Designing an antibody against an archaeal F420-dependent enzyme

The target is a PPOX class F420-dependent enzyme from Archaea. The site spans a helical stretch, several strands and nearby loops, mixing charged side chains with methionines and aromatic rings.

Target sequence: MCYCKAAKMGMIREKVETFGFTENEMRYIMERRLGRIALVSNNQPHIVPITYEFDGSFFYLSGWNVEYGPSFCEVREKNNVTLLIDDLTSATLWVPRGIEIIGEAETIEKGDFQYMKITPRGKNSWGF

Starting antibody Fv: VH: EVQLVQSGAEVKKPGESLKISCKGSGYTFTDYKIGWVRQMPGKGLEWMGYIYPKVNFTRYSEKFKVQVTISADKSISTAYLQWSSLKASDTAMYYCAREGRILTHPGVLEVWGQGTLVTVSS VL: DIVMTQTPLSLSVTPGQPASISCRSSQSLLYLNGITYLHWYLQKPGQSPQLLIYEVSFRASGVPDRFSGSGSGTDFTLKISRVEAEDVGVYYCMQSIQAPYTFGQGTKVEIK

Predicted starting complex, target first:
């Protein structure tokens, strides 16, 4: 297991910025908890499944503190990541839908737990 | 002290409109989802839906989606449950309840209002 | 919708004796993040519901340690080690793994 230190700051930046999602995108995000995060580590892309919570401004990947191997440890200060949230609207028709969220990730430590906090900077959705 | 204070009991006739309120205090109103729960006389609890005021996002149980409107006014830390046309079957006790923080206790109804009894009779 | 089934629906207990309430869900409440989204509420006579146990086994603030929760997957149990007069009311389990959140039918606990 590898331990990654967060860029910490005594103060949560309360932010005013509103990176906007449409109503349909917001509904999709708020109704789900499963996603996939993509990042680059040692010039190698990695994609892993994760669970997330969204508070209206930031995505938090809880339970991230074990066994994601090198990919987790490479998220130290701020890294570009992509969070994919997707599914099929019909198993028989295979109609995909989803949203790609491009952003920056930083690891935050709180007690014995680590969270990855993703600040969205871009998005692209389909199938709504 | 975290509190949810609901508006008083209502006696209405079928077809009338109604908006009941739930005012939160002692916490940052926009950081928490506020849910609504119905209890028909002598019956159990039914989740109706919630609002997340920070982003004005609402989610409804399909059973209630076309029957009520959930909304909030952030400037006065108040959530609302609203009917455009009441029916006798809407007679029930209605509770608001605040969920836990999204990161720590999502979906847990941690704090409850005192309830608002709505009576609809001709 | 996830169906939550409580047994028994009514329970009459001699003061000081244990009580046990079962709750079964129609599908697993364990999510990929390792959390099981099953909670217990108590509604005392004439009062609003109050949170008793969250996430299967964690007591809410101020809840006495005679209350304990256990279970996994689809089968859950609330136990009161020694029932007191203040424990009278209706106990509800609830799932929040997916909307709509759903409650069991309730178990009325009375003192005999």
């Amino acid at each position: 297991m590898c331990y990654c230190k967060a860029a910490k700051m005594g103060m949560i930046r309360e932010k005013v910025e509103t990176f906007g999602f449409t109503e349909n995108e917001m509904r999709y995000i708020m109704e789900r908890r499963l996603g996939r995060i993509a990042l680059v580590s040692n010039n190698q892309p990695h994609i892993v499944p994760i669970t997330y919570e969204f508070d209206g401004s930031f995505f938090y990947l809880s339970g991230w503190n074990v066994e994601y191997g090198p990919s987790f440890c490479e998220v130290r200060e701020k890294n570009n990541v992509t969070l994919l949230i997707d599914d099929l609207t019909s198993a028989t028709l295979w109609v995909p839908r989803g949203i790609e969220i491009i952003g920056e990730a930083e690891t935050i430590e709180k007690g014995d737990f680590q969270y990855m906090k993703i600040t969205p900077r871009g998005k692209n959705s389909w199938g709504f | 002290e975290v509190q949810l204070v609901q508006s008083g009991a209502e006696v209405k006739k079928p077809g009338e409109s109604l908006k009941i309120s739930c005012k939160g205090s002692g916490y940052t109103f926009t950081d928490y989802k506020i849910g609504w729960v119905r209890q028909m006389p002598g019956k159990g609890l039914e989740w109706m839906g919630y609002i997340y005021p920070k982003v004005n996002f609402t989610r409804y149980s399909e059973k209630f989606k076309v029957q009520v409107t959930i909304s909030a006014d952030k400037s006065i830390s108040t959530a609302y449950l609203q009917w455009s046309s009441l029916k006798a079957s809407d007679t029930a006790m209605y509770y608001c309840a605040r969920e836990g923080r999204i990161l720590t206790h999502p979906g847990v109804l941690e704090v409850w209002g005192q309830g608002t009894l709505v009576t609809v009779s001709s | 919708d996830i169906v939550m089934t409580q047994t028994p629906l009514s329970l009459s207990v001699t003061p000081g004796q244990p009580a046990s309430i079962s709750c079964r869900s129609s599908q697993s409440l364990l999510y990929l993040n390792g959390i099981t989204y099953l909670h217990w509420y108590l509604q005392k006579p004439g009062q609003s519901p109050q949170l008793l146990i969250y996430e299967v086994s964690f007591r809410a603030s101020g809840v006495p340690d005679r209350f304990s929760g256990s279970g996994s997957g689809t089968d859950f149990t609330l136990k009161i080690s020694r029932v007191e007069a203040e424990d009278v009311g209706v106990y509800y389990c609830m799932q929040s793994i997916q909307a709509p959140y759903t409650f069991g039918q309730g178990t009325k606990v009375e003192i005999k």

All structures and outcomes here are computed rather than measured, so real binding may differ. Numbering is sequential along each chain. Antibody residues are marked VH or VL, and unmarked residues belong to the target. Each step is compared with the reference, the best design so far.

1. What does VL I97E, an acid in CDR-L3, do? It is predicted to be neutral and is not kept. Both residues hydrogen bond to the target's R33 through their backbone, which probably explains why the change of side chain matters little.

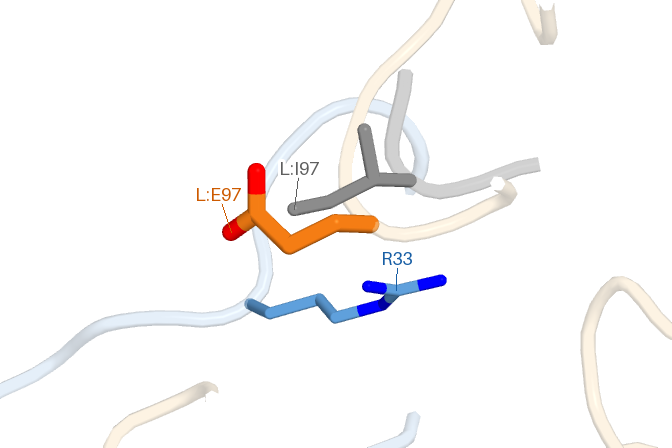
VL I97E beside R33, with the old side chain gray, the new one orange and target residues blue. The close-ups each come from a single predicted structure, whose polar contacts are dashed; the discussion ignores those that don't recur across predictions.

2. What happens with VH L103A + VL S96A, which put alanine in both CDR3 loops? Predicted affinity stays about level, and the reference stands. VH A103 still touches Y60 but lacks the leucine's contact with Y115, while VL A96 keeps the backbone hydrogen bond to R33.

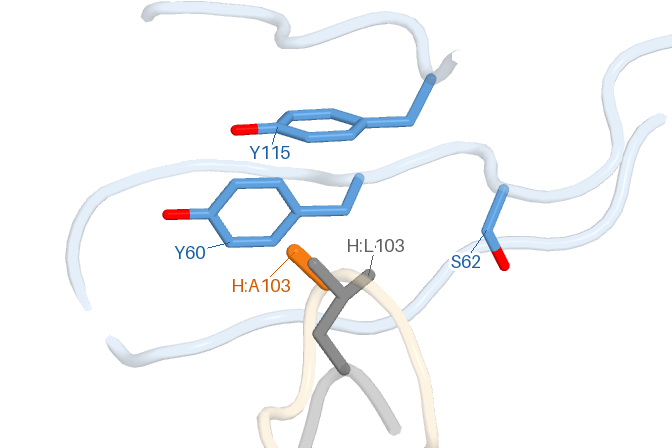
VH L103A with the target's Y60, S62 and Y115.

3. How does VL S96R fare in CDR-L3? Predicted affinity decreases. The serine's backbone bonds to R33, whereas the variant cannot be placed reliably on the target. A long, positive side chain may crowd or repel that arginine.

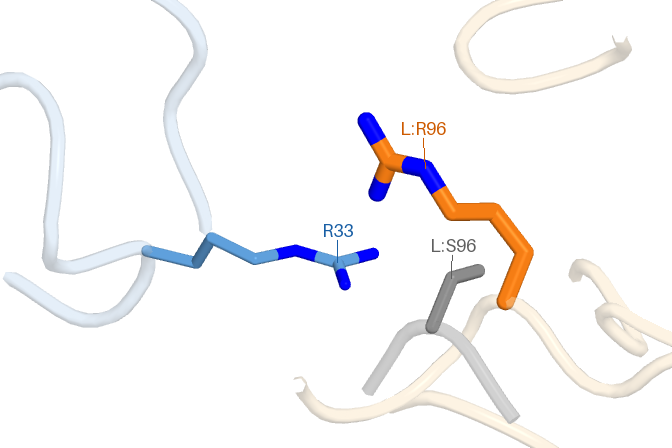
VL S96R near the target's R33.

4. What about arginine in CDR-H2, with VH F57R? It is predicted to be strongly deleterious. The phenylalanine lies against M26, R27 and M30 in the helical stretch, and no dependable binding mode emerges for the variant. Arginine is probably a poor substitute for a nonpolar ring among methionines, especially beside the positive R27.

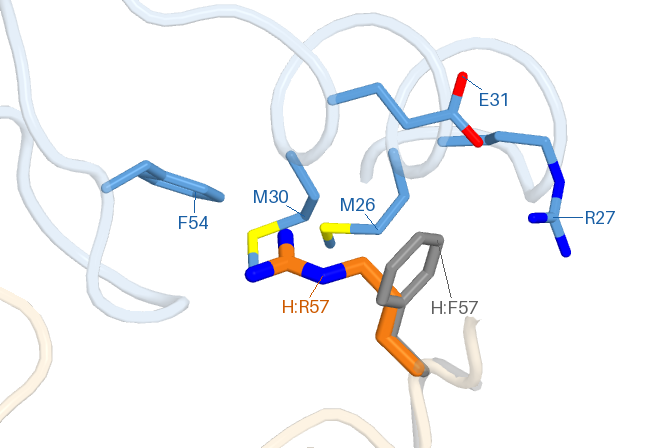
VH F57R overlaid on the reference pose, with the target's M26, R27, M30, E31 and F54.

5. Staying in CDR-H2, what follows from VH Y52V? Predicted affinity decreases sharply. The tyrosine rests against D55 and hydrogen bonds to its backbone. The variant's placement is uncertain, but valine is plausibly too short to fill the ring's space.

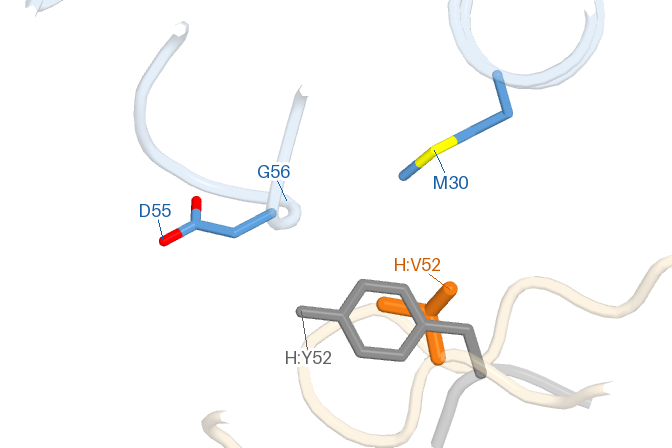
VH Y52V with the target's M30, D55 and G56.

6. How does the design respond to VL I35R + VL F58K, which add positive charge to CDR-L1 and CDR-L2? Predicted affinity increases greatly, and this becomes the reference. Neither old residue touches the target consistently, nor does VL K58, but VL R35 reaches F113 and hydrogen bonds to Y115. Arginine suits such a patch, since its flat, charged tip can lie against rings and donate hydrogen bonds. VH L103 also gains contact with K110 and a backbone hydrogen bond to Y115. VL Y37 gains a hydrogen bond to R33 as VL S96 loses its own, and VL N33 leaves T51. The contacts point to the arginine, though the replacements are not tested separately.

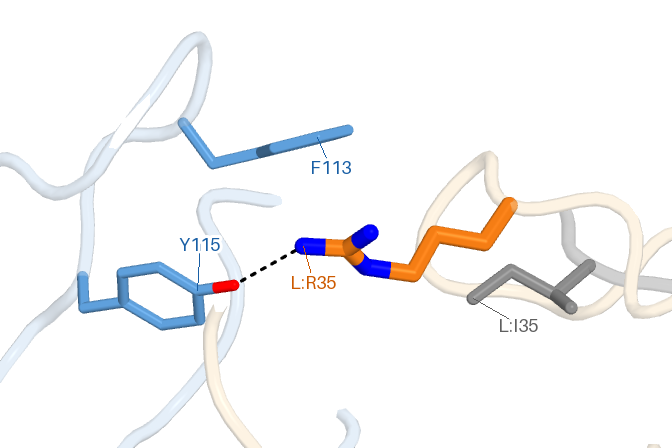
VL I35R with the target's F113 and Y115.

7. What does a shorter hydrophobic residue, VH L103V, do in CDR-H3? It is predicted to be deleterious. Valine keeps Y60 and Y115 within reach but loses K110 and the backbone bond to Y115. VL R35 also lets go of F113 and Y115, and the hydrogen bond to R33 shifts from VL Y37 back to VL S96. Alanine is tolerated in step 2, so the leucine's size may matter mainly once VL R35 shares this patch.

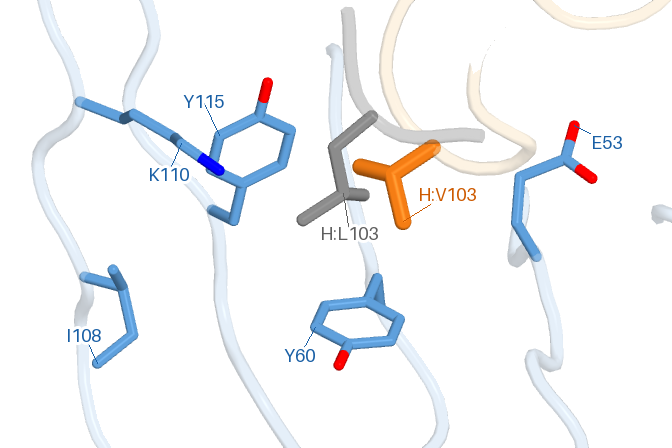
VH L103V with the target's E53, Y60, I108, K110 and Y115.

8. What if CDR-H2 receives a long, charged side chain through VH Y52R? A large decrease in predicted affinity follows. In the reference, the tyrosine touches M30 and D55 and bonds to the latter's backbone, while the variant has no trustworthy pose. Since valine also fares badly, the ring's shape seems to matter.

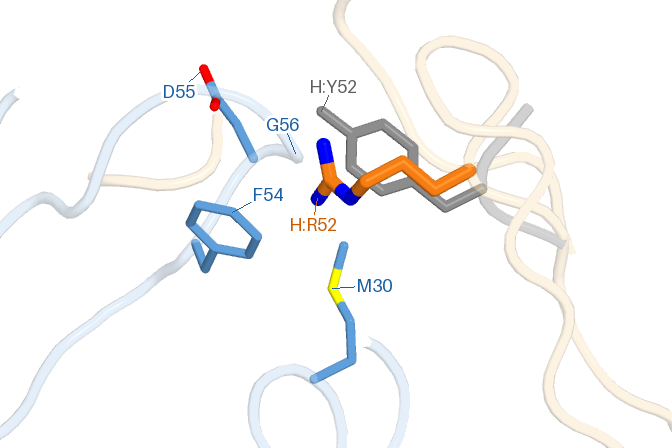
VH Y52R with the target's M30, F54, D55 and G56.

9. How does VH L103N + VL L32Y, in CDR-H3 and CDR-L1, compare? The pair is predicted to be strongly deleterious. VH N103 retains only Y60, losing K110 and Y115, and VL Y32 touches L34 in place of the leucine's T51 and W64. VL R35 again loses its aromatic partners. A small polar residue may fail to support that patch, but either replacement could contribute to the drop.

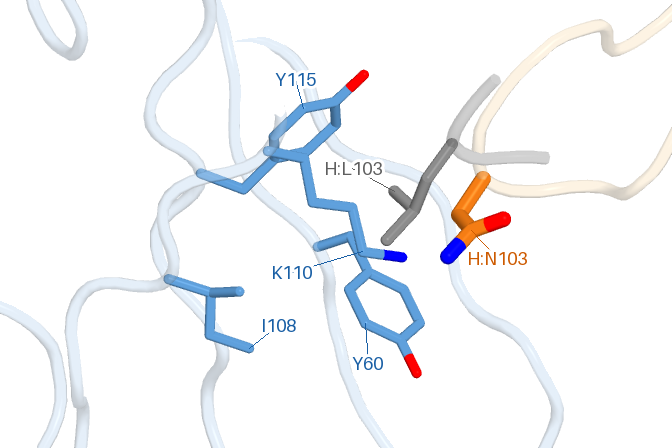
VH L103N with the target's Y60, I108, K110 and Y115.

10. What comes of exchanging a CDR-L1 ring for a branched chain, VL Y31L? Predicted affinity increases, and the replacement is carried forward. Leucine touches R33 and T51 just as tyrosine does, but its neighbours gain contacts: VL L32 with I50, and VL N33 with S62. The smaller side chain may let the loop settle closer to the target's strands.

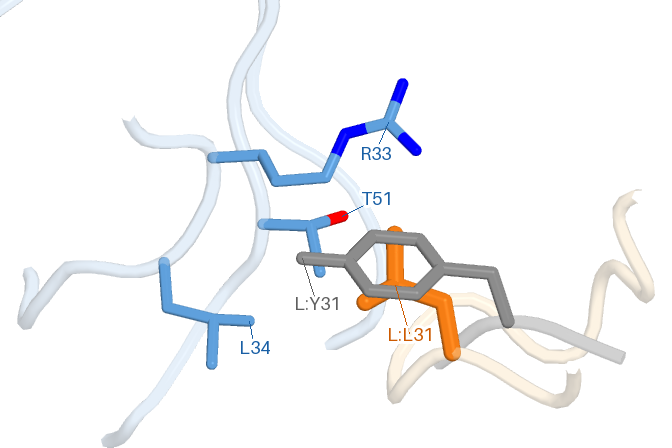
VL Y31L with the target's R33, L34 and T51.

11. What is the effect of VL L32N + VL I97W, in CDR-L1 and CDR-L3? Together they are predicted to be deleterious. VL N32 trades packing against P49, I50 and T51 for a hydrogen bond to T51 and a backbone-to-backbone one with W64. VL W97 leans on R33 and L34 but lacks the backbone bond to R33, and VL L31 loses R33 and T51. The new contacts apparently do not repay the lost ones, although neither replacement can be singled out.

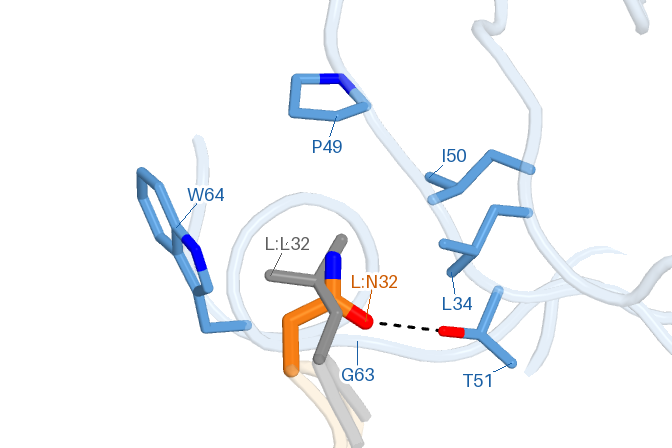
VL L32N with the target's L34, P49, I50, T51, G63 and W64.

12. How does an acid facing the helical stretch, VH F57D, fare? Predicted affinity decreases. Aspartate keeps the contact with M30 but loses R27 despite their opposite charges. Elsewhere, VH K54 gains a hydrogen bond to the D55 backbone and VH I102 reaches Y60. Taken with step 4, this suggests that the position prefers a broad nonpolar surface to either charge.

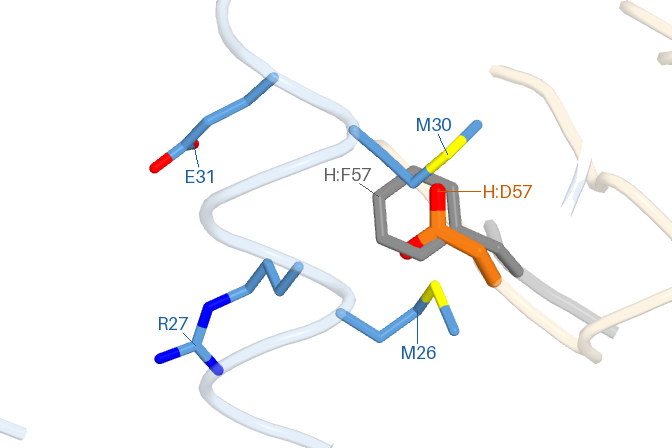
VH F57D with the target's M26, R27, M30 and E31.

13. What does reversing a charge in CDR-H3, VH R101D, do? It is predicted to be beneficial and joins the reference. The arginine has no stable contact, whereas aspartate forms a salt bridge with K110. VH T104 also meets K110, and VH V55 gains M30 while leaving G56. The charge pairing probably outweighs the losses, which include the contact of VH I102 with E53 and the hydrogen bond from VH Y52 to D55.

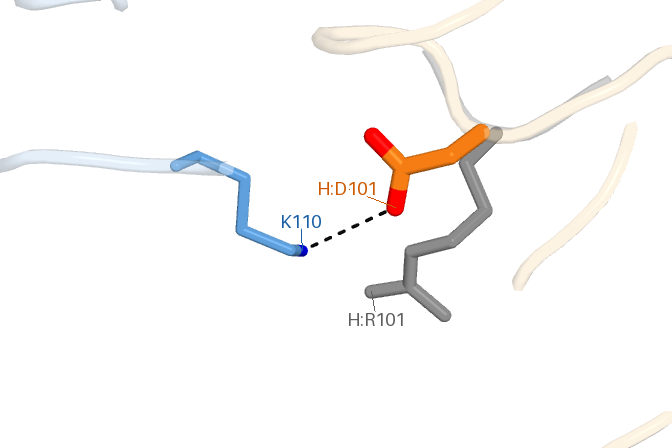
VH R101D with the target's K110.

14. What happens when VH P106M puts a flexible side chain in CDR-H3? Predicted affinity is essentially unchanged, so proline stays. Proline only grazes E53, while methionine lies against R33 and VL Y37 gains a hydrogen bond to that residue. The contacts do not explain why these additions bring no benefit.

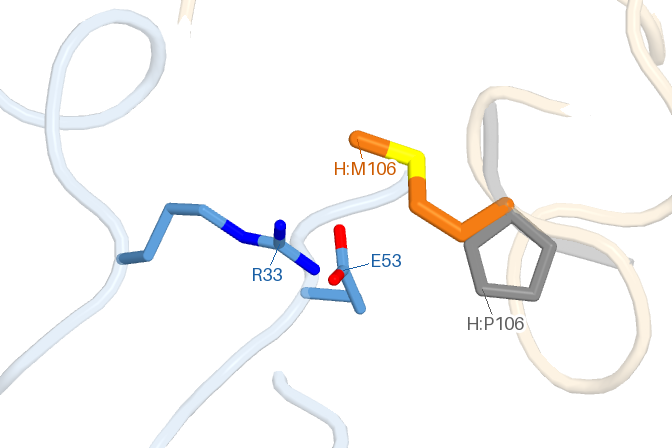
VH P106M with the target's R33 and E53.

15. How do the adjacent CDR-H3 replacements VH I102P + VH L103I fare? They are predicted to be neutral and are not kept. VH P102 gives up D55 and merely brushes E53, while VH I103 preserves the leucine's contacts with E53, Y60, K110 and Y115, including the backbone bond. Added packing by VH T104 and VH P106 may offset the loss. In this pairing, a hydrophobic residue of leucine's size appears sufficient.

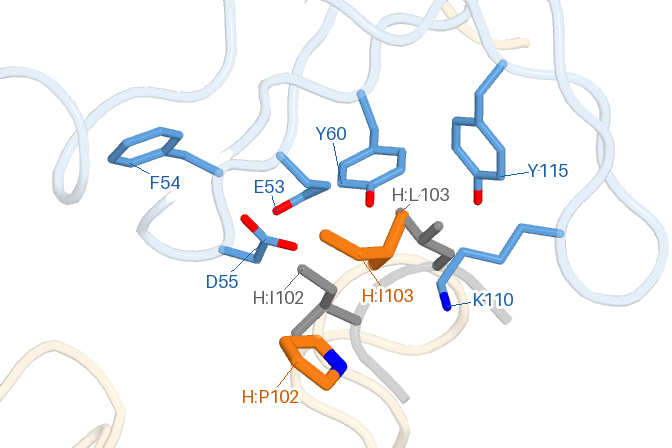
VH I102P + VH L103I with the target's E53, F54, D55, Y60, K110 and Y115.

The best design is the reference from step 13. It carries VH R101D + VL Y31L + VL I35R + VL F58K, and its predicted affinity is far higher than that of the start.

Final antibody Fv: VH: EVQLVQSGAEVKKPGESLKISCKGSGYTFTDYKIGWVRQMPGKGLEWMGYIYPKVNFTRYSEKFKVQVTISADKSISTAYLQWSSLKASDTAMYYCAREGDILTHPGVLEVWGQGTLVTVSS VL: DIVMTQTPLSLSVTPGQPASISCRSSQSLLLLNGRTYLHWYLQKPGQSPQLLIYEVSKRASGVPDRFSGSGSGTDFTLKISRVEAEDVGVYYCMQSIQAPYTFGQGTKVEIK

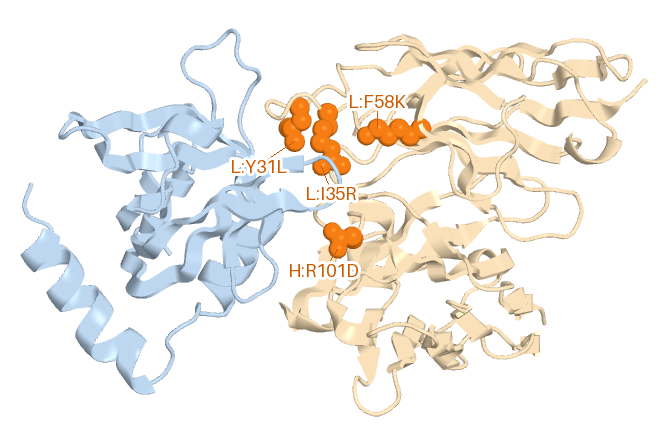
The final complex, with the target pale blue, the antibody pale orange and side chains that differ from the start as orange spheres.

Around the target's R27, M30 and D55, the predictions favor aromatic rings at VH 52 and VH 57. The tyrosine's packing seems more important than its hydrogen bond, which the best design lacks. Around Y60, K110, F113 and Y115, they favor an acid at VH 101, a leucine-sized hydrophobic residue at VH 103 and arginine at VL 35, the last tested only alongside VL K58. Along P49 to T51, they favor leucines at VL 31 and VL 32, though the latter is varied only in pairs. VL 97 holds R33 through its backbone and accepts isoleucine or glutamate.

The predictions argue against valine or arginine at VH 52, either charge at VH 57, arginine at VL 96, and shrinking VH 103 once VL R35 is present. They also suggest caution about adding contacts at the expense of existing packing.